# Substitutions in a nanobody against CyaY

The target is the iron-sulfur cluster assembly protein CyaY from Pseudomonadota.

Target sequence: MTDTEFQAVVDATLVQVEEYIESLVDTLDLDADSMRSGNVLTLDFEDKGKMILNSQVANHELWLAAKSGGFHYQYANGEWLETRSKTPFKTHFVELLRGQLGRDCPSF

Starting nanobody, numbered sequentially: EVQLVESGGGLVQPGRSLTLSCAASGFTVSEYFVGWYRQAPGKQRELVAAISGEDTMYADSVKGRFTISRDNAKNSIYLQMNSLRPEDTALYYCAAIDMDTSTDYWGQGTQVTVSS

Predicted complex (target, then binder):
């Protein structure tokens, strides 16, 4: 995977996260805002804290900071996998979001 | 009272190095998402480098040139900036972010100017 291919996959992933959060604002009446600056996406949940996504081009990794800790993902076979558990990013992100908000959320 | 105090900014020539320091009081830096943000004139504030627990992260534009570190004994974080470029010119802010709440703490900033 080239650095250019990595950045394209990261960009697509960050857009998907933004769209998912936007849909929750509408369907769950969620107090959330997203702000993106380059390869960093900040999700602000008001009194429920924050989640922050970033990419690390040197390692070709996606990084997520959440209430429960920091996590890394590597892209393989068309998906991001958490480096320790091998959990798919979309599944793991929703699990972390449920913990962050203290409420149920639909699948990604 | 929570305070973050930056120091170490200044005017430097391209290709040179500078170390920024941020002294924290009123909280323990190892328990927060802490980092450096910067804002150039007319641009949005952007994350430059951060540390949370044992993990560090960098913006792509500074990776390989900047290094963030934390000294728990001094309750401080640092940004080592090497191979400085004119586009690194900005007001640099130290920040501590509570990932559980919406409360963020910011310093007043330290100016870094990279010019020949």
């Amino acid at each position: 995977m080239t650095d250019t291919e990595f950045q394209a996959v990261v960009d697509a992933t960050l857009v998907q996260v933004e769209e998912y959060i936007e849909s929750l604002v509408d369907t769950l009446d969620l107090d959330a805002d997203s702000m993106r600056s380059g390869n960093v996406l900040t999700l602000d949940f008001e009194d429920k804290g924050k989640m922050i996504l970033n990419s690390q081009v040197a390692n070709h990794e996606l990084w997520l900071a959440a209430k429960s800790g920091g996590f890394h993902y590597q892209y393989a076979n068309g998906e991001w996998l958490e480096t320790r558990s091998k959990t798919p990013f979309k599944t793991h992100f929703v699990e972390l979001l449920r913990g962050q908000l203290g409420r149920d959320c639909p699948s990604f | 009272e929570v305070q973050l105090v930056e120091s170490g900014g200044g005017l430097v020539q391209p290709g040179r190095s500078l170390t920024l320091s941020c002294a924290a009081s009123g909280f323990t830096v190892s328990e927060y998402f802490v980092g450096w943000y910067r804002q150039a004139p007319g641009k949005q504030r952007e994350l430059v480098a951060a540390i949370s627990g044992e993990d560090t992260m960098y913006a792509d534009s500074v990776k390989g040139r900047f290094t963030i570190s934390r000294d728990n004994a001094k309750n401080s974080i640092y940004l080592q900036m090497n191979s400085l470029r004119p586009e690194d010119t900005a007001l640099y802010y130290c920040a501590a972010i509570d990932m559980d709440t919406s409360t963020d703490y910011w310093g007043q900033g330290t100016q870094v100017t990279v010019s020949s």

Every structure and every effect on binding described here is computed, not measured.

## M99F

Problem: What does an aromatic ring do at position 99 in the binder's CDR3?

Solution: M99F lowers predicted affinity. The original methionine lies against target K50, M51, I52, A65 and A66, while its backbone hydrogen-bonds to target K50 and Q100. The mutant cannot be placed reliably, perhaps because a rigid ring fits poorly here.

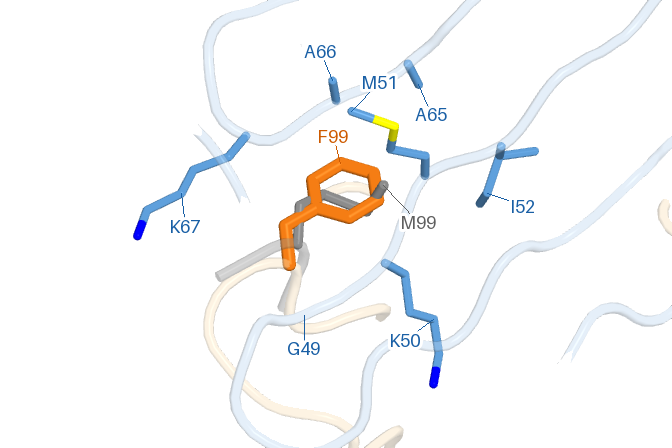
M99F near target K50, I52 and A65, with the old side chain gray, the new one orange and target residues blue. Only one of the repeated predictions is pictured each time, with dashes for its possible hydrogen bonds; the text counts only contacts that most of the models share.

## F33M, S52G, T56N

Problem: How does F33M in CDR1 fare with S52G and T56N in CDR2?

Solution: The calculation disfavors the trio, leaving its pose uncertain. The parent's F33 touches target I52, W63 and A65, and its S52 also meets W63, so both substitutions may loosen the packing around that tryptophan.

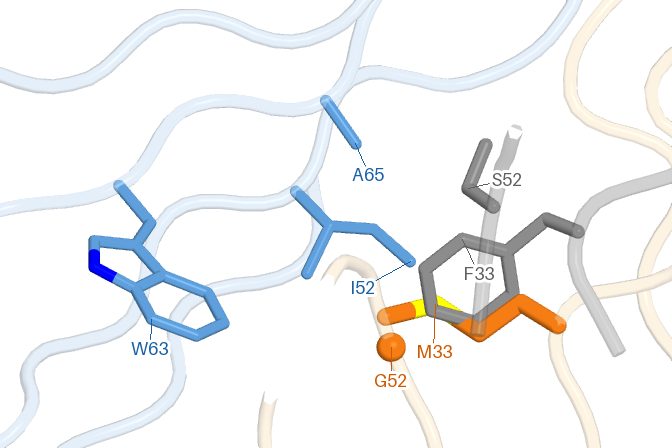
F33M and S52G beside target I52, W63 and A65.

## T56H, M99Y, S102K

Problem: What happens when T56H, M99Y and S102K enlarge three loop residues?

Solution: Predicted affinity falls sharply, and no dependable pose emerges. Tyrosine may crowd the methionine's site, but binder T56 and S102 also had contacts, with target Q56 and E46 respectively, so the cause is unresolved.

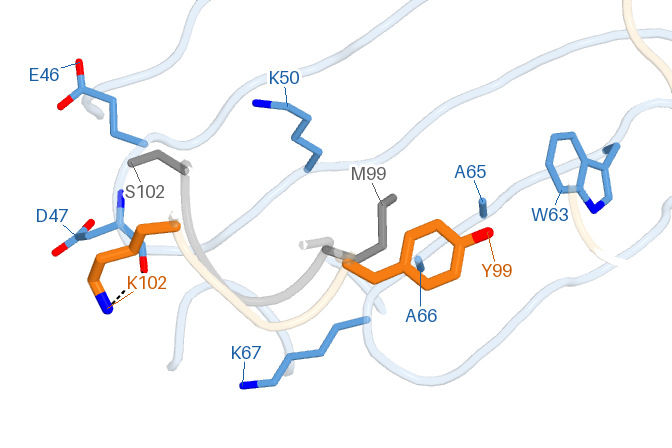
M99Y and S102K near target E46, K50 and A65.

## D100A

Problem: What comes of removing a CDR3 charge with D100A?

Solution: Predicted affinity increases, and this mutant becomes the parent. Alanine touches target K67 as aspartate did, while binder F33 loses contact with target W63. The contacts don't explain the gain, though the aspartate formed no salt bridge and may have been costly to shield from water.

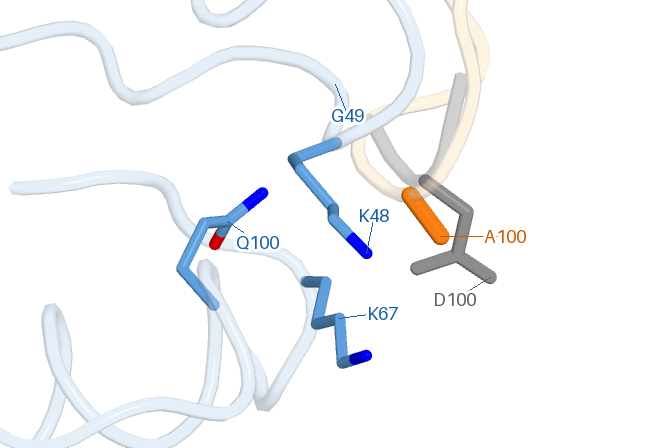
D100A beside target G49 and K67.

## D55T, Y58I, S102D

Problem: How does the parent respond to D55T, Y58I and S102D?

Solution: The modelled interface deteriorates greatly, with no trustworthy pose. Binder D55 had rested against target W63 and hydrogen-bonded to H72. Branched threonine may fit poorly there, though either accompanying substitution could be responsible.

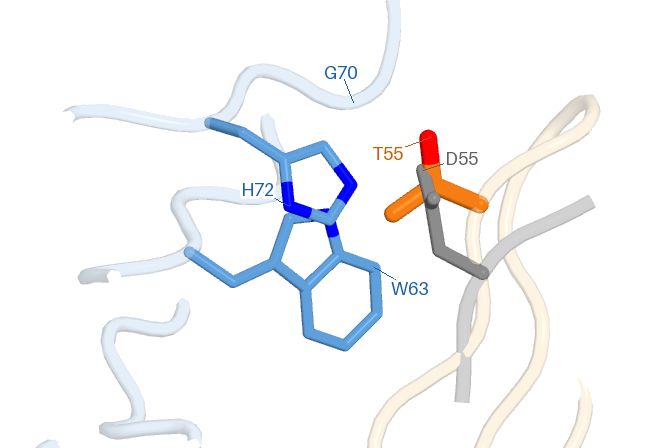
D55T near target W63, G70 and H72.

## M99L, A100S, T101V

Problem: What follows from three consecutive CDR3 substitutions, M99L, A100S and T101V?

Solution: Predicted affinity decreases. Leucine keeps the backbone hydrogen bonds but no longer reaches target M51 or K67. Serine still meets K67, and valine, like threonine, only grazes the target. No substitution can be singled out.

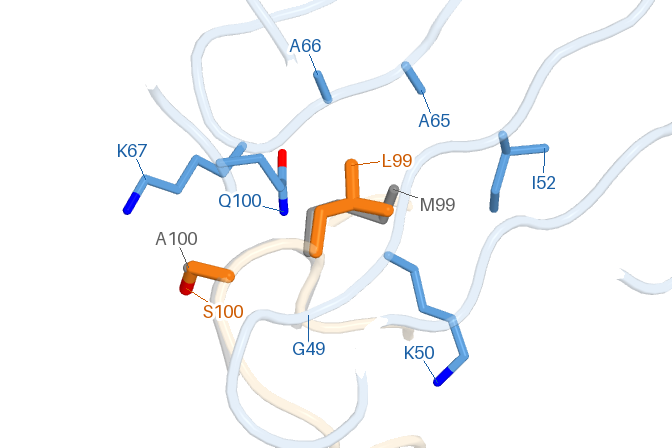
M99L and A100S near target K50, A65 and K67.

## M57N

Problem: Does M57N, a shorter, polar side chain in CDR2, suit this parent?

Solution: The calculation disfavors it. Asparagine gains a hydrogen bond to target N54 but gives up methionine's hydrophobic contact with target I52. Binder Y58 and D60 also lose backbone hydrogen bonds to target N39. In this parent, the losses apparently outweigh the gains.

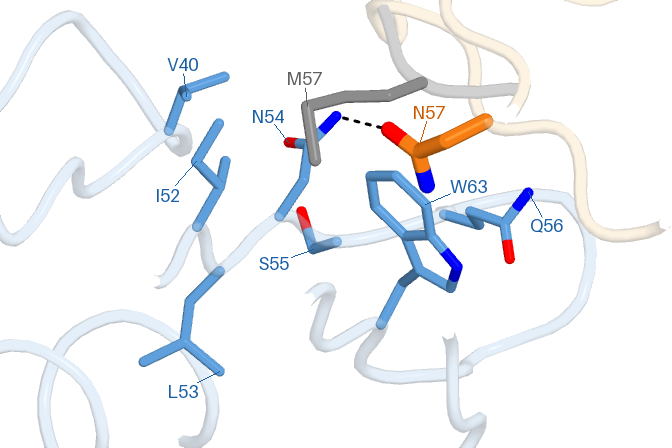
M57N among target I52, N54, Q56 and W63.

## S52I, D55S, M57N

Problem: What if M57N comes with its CDR2 neighbors S52I and D55S?

Solution: The modelled interface improves, and all three carry forward. Isoleucine reaches beyond target W63 to A65 and G69. Serine keeps the hydrogen bond to target H72 and adds one to W63, while asparagine bonds to target N54. Since M57N alone is disfavored, one or both neighbors seem necessary.

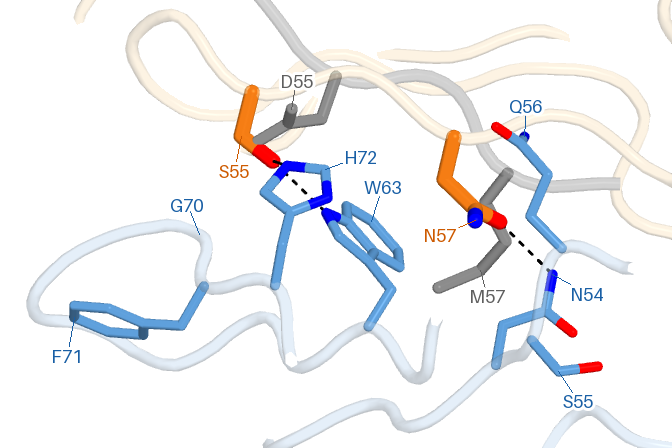
M57N and D55S near target N54, W63 and H72.

## F33Y, E54G, M99L

Problem: How do F33Y, E54G and M99L, one in each CDR, act together?

Solution: Predicted affinity drops. Tyrosine retains phenylalanine's partners, and binder position 54 has no lasting contact before or after. Leucine loses target M51 and I52. That loss, the added hydroxyl or glycine's flexibility could contribute.

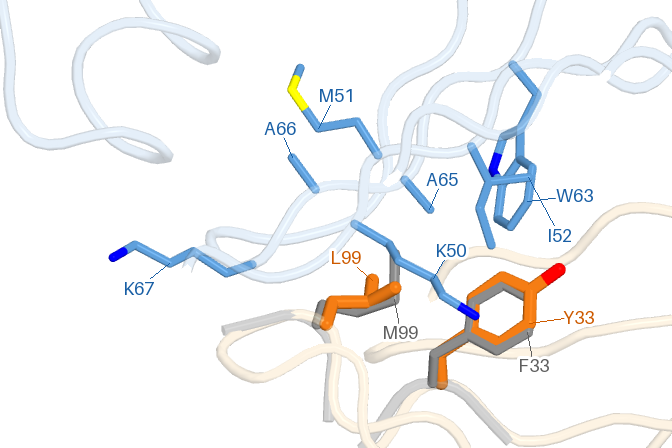
M99L and F33Y beside target M51, I52 and W63.

## S55N, N57I, S102R

Problem: What is the effect of S55N and N57I in CDR2 plus S102R in CDR3?

Solution: The calculation strongly disfavors them. Binder positions 55 and 57 lose hydrogen bonds to target W63 and N54. Arginine forms a salt bridge with target E46 but sacrifices serine's bonds to D44 and G49. The new charge pair apparently cannot replace that network.

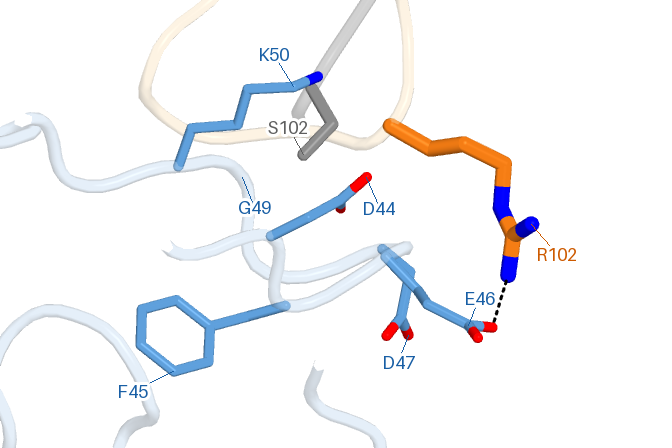
S102R near target D44, E46 and G49.

## I52R, Y58L, S102G

Problem: Where do I52R, Y58L and S102G take the design?

Solution: Predicted affinity decreases steeply, and the pose shifts. Arginine touches target W63 but misses A65 and G69, leucine makes no consistent contact, and glycine loses all of serine's hydrogen bonds. CDR2 and CDR3 probably both lose anchorage.

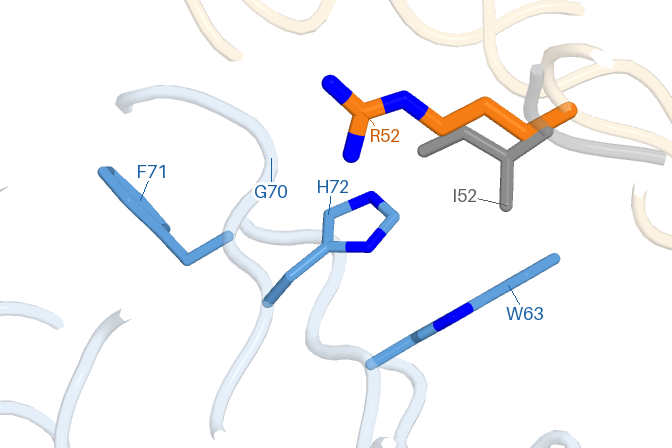
I52R near target W63 and H72, with the old binder overlaid on the new pose.

## V34L, M99L, T103K

Problem: How does M99L behave alongside V34L in CDR1 and T103K in CDR3?

Solution: The calculation favors this mutant, making it the parent. L99 keeps its backbone hydrogen bonds while losing target M51 and I52, and binder A50 now meets target W63. Neither L34 nor K103 steadily touches the target. They might adjust the loops indirectly, but the contacts leave the gain largely unexplained.

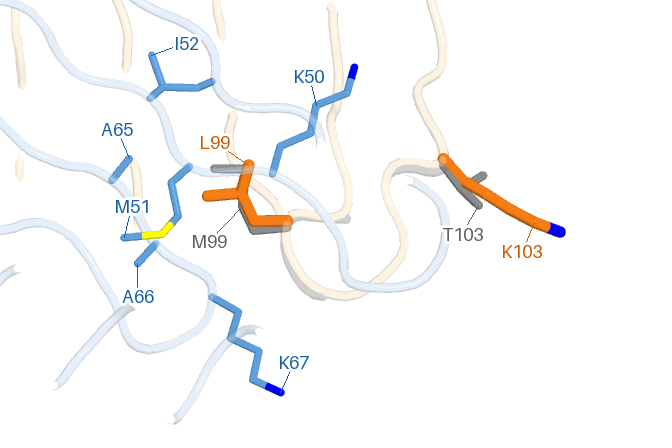
M99L and T103K, shown with target K50, A65 and K67.

## N57I

Problem: What does N57I, a branched hydrophobic replacement, do alone?

Solution: The modelled interface deteriorates markedly. Isoleucine still touches target N54 and W63, but loses Q56 and cannot supply the hydrogen bond to N54, suggesting that the amide matters here.

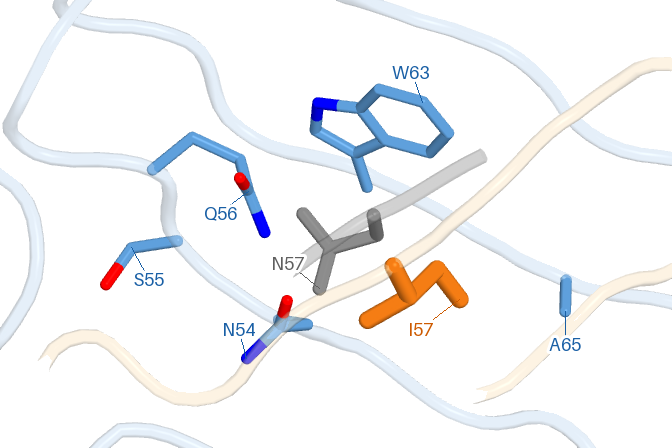
N57I beside target N54, Q56 and W63.

## N57M

Problem: What about N57M, which restores the starting residue?

Solution: Predicted affinity falls substantially. Methionine touches the same target residues as asparagine but lacks the N54 hydrogen bond. The earlier preference has reversed, possibly because binder I52 and S55 change how CDR2 sits: methionine now fails to reach target I52.

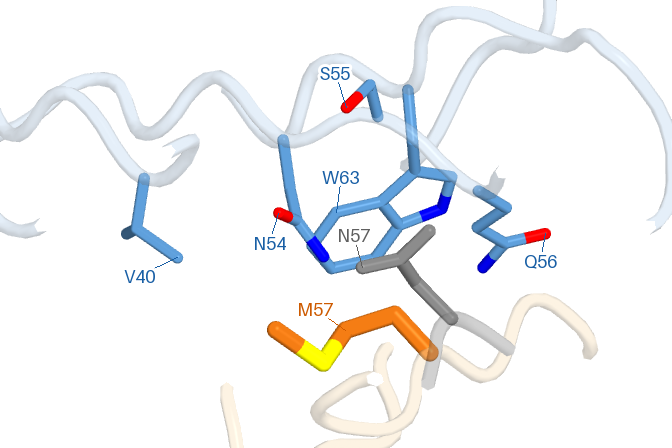
N57M beside target N54, Q56 and W63.

## E31D, F33Y, D98N

Problem: How do the conservative substitutions E31D, F33Y and D98N fare?

Solution: They are disfavored by the calculation. Tyrosine preserves the contacts with target I52, W63 and A65, and the other two positions never steadily engage the target. The contacts offer no explanation.

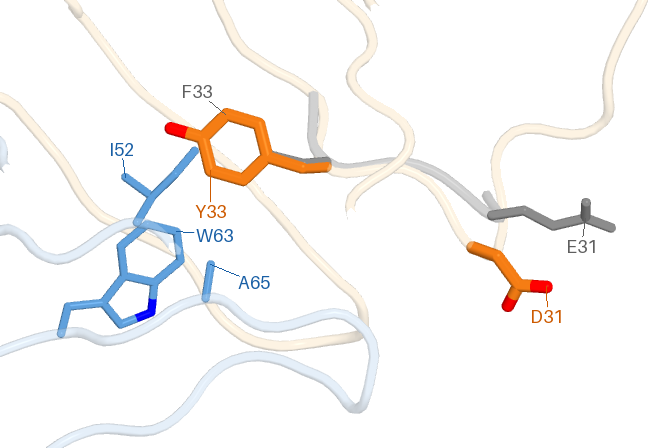
F33Y and E31D, shown with target I52, W63 and A65.

## F33L, S55F, Y58T

Problem: What happens when F33L, S55F and Y58T redistribute the binder's aromatic rings?

Solution: Predicted affinity plunges, and the binder's placement becomes uncertain. Phenylalanine cannot reproduce serine's hydrogen bonds to target W63 and H72, and leucine may cover target I52 and A65 less well than the ring did.

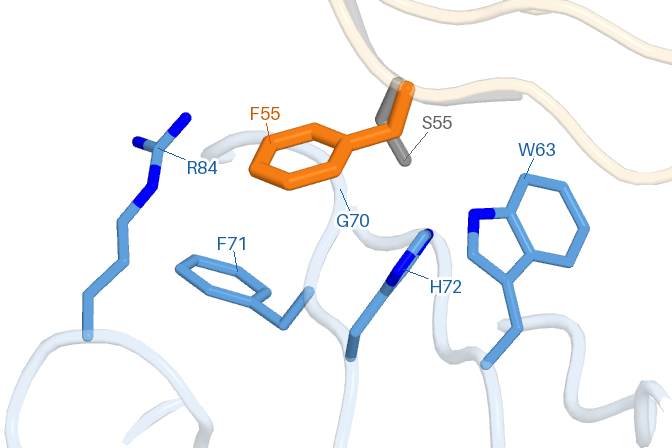
S55F near target W63, G70 and H72.

## F33A, S55T, L99I

Problem: What results from combining F33A, S55T and L99I?

Solution: The modelled interface deteriorates severely, leaving no reliable pose. Alanine removes the ring that covered target I52, W63 and A65. Threonine and isoleucine both branch near the backbone, which might disturb the hydrogen bonds at their positions.

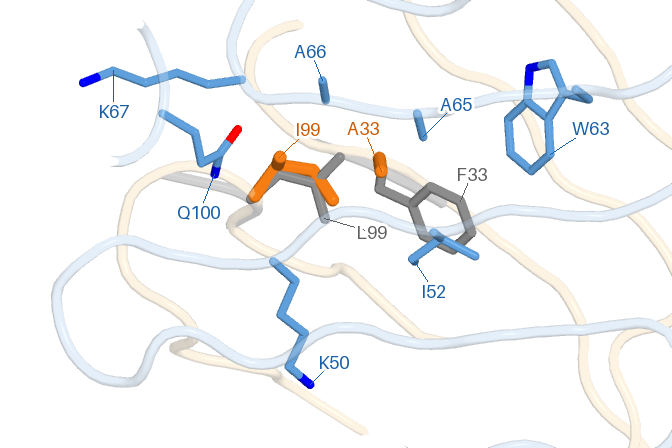
L99I and F33A near target K50, I52 and W63.

## What CyaY wants from a binder

The best design carries V34L, S52I, D55S, M57N, M99L, D100A and T103K, and its predicted affinity is far above that of the starting nanobody.

Final sequence: EVQLVESGGGLVQPGRSLTLSCAASGFTVSEYFLGWYRQAPGKQRELVAAIIGESTNYADSVKGRFTISRDNAKNSIYLQMNSLRPEDTALYYCAAIDLATSKDYWGQGTQVTVSS

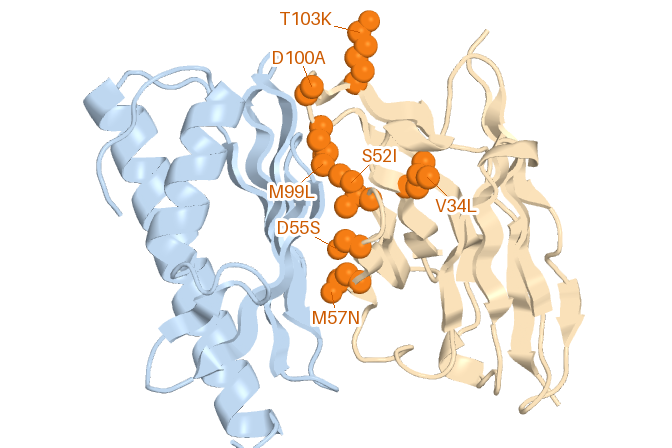
The final complex, with CyaY pale blue, the binder pale orange and substituted side chains as orange spheres.

The predictions favor hydrophobic cover around target W63, supplied by binder F33, A50 and I52, bordered by compact polar side chains. Binder S55 hydrogen-bonds to target W63 and H72, and binder N57 to target N54. Single substitutions support that asparagine, but only in the remodelled binder.

In CDR3, the calculation prefers alanine to aspartate at 100 and accepts leucine or methionine at 99, whose backbone pairs with target K50. Binder S102 hydrogen-bonds to target D44, E46 and G49, while binder D104, never varied, forms a salt bridge with target K50.

The predictions argue against aromatic rings at 99 and, once CDR2 is remodelled, hydrophobic residues at 57. Mutants replacing binder F33, S55, Y58 or S102 are also consistently disfavored, though each carries several substitutions, so the evidence for any one position is weaker.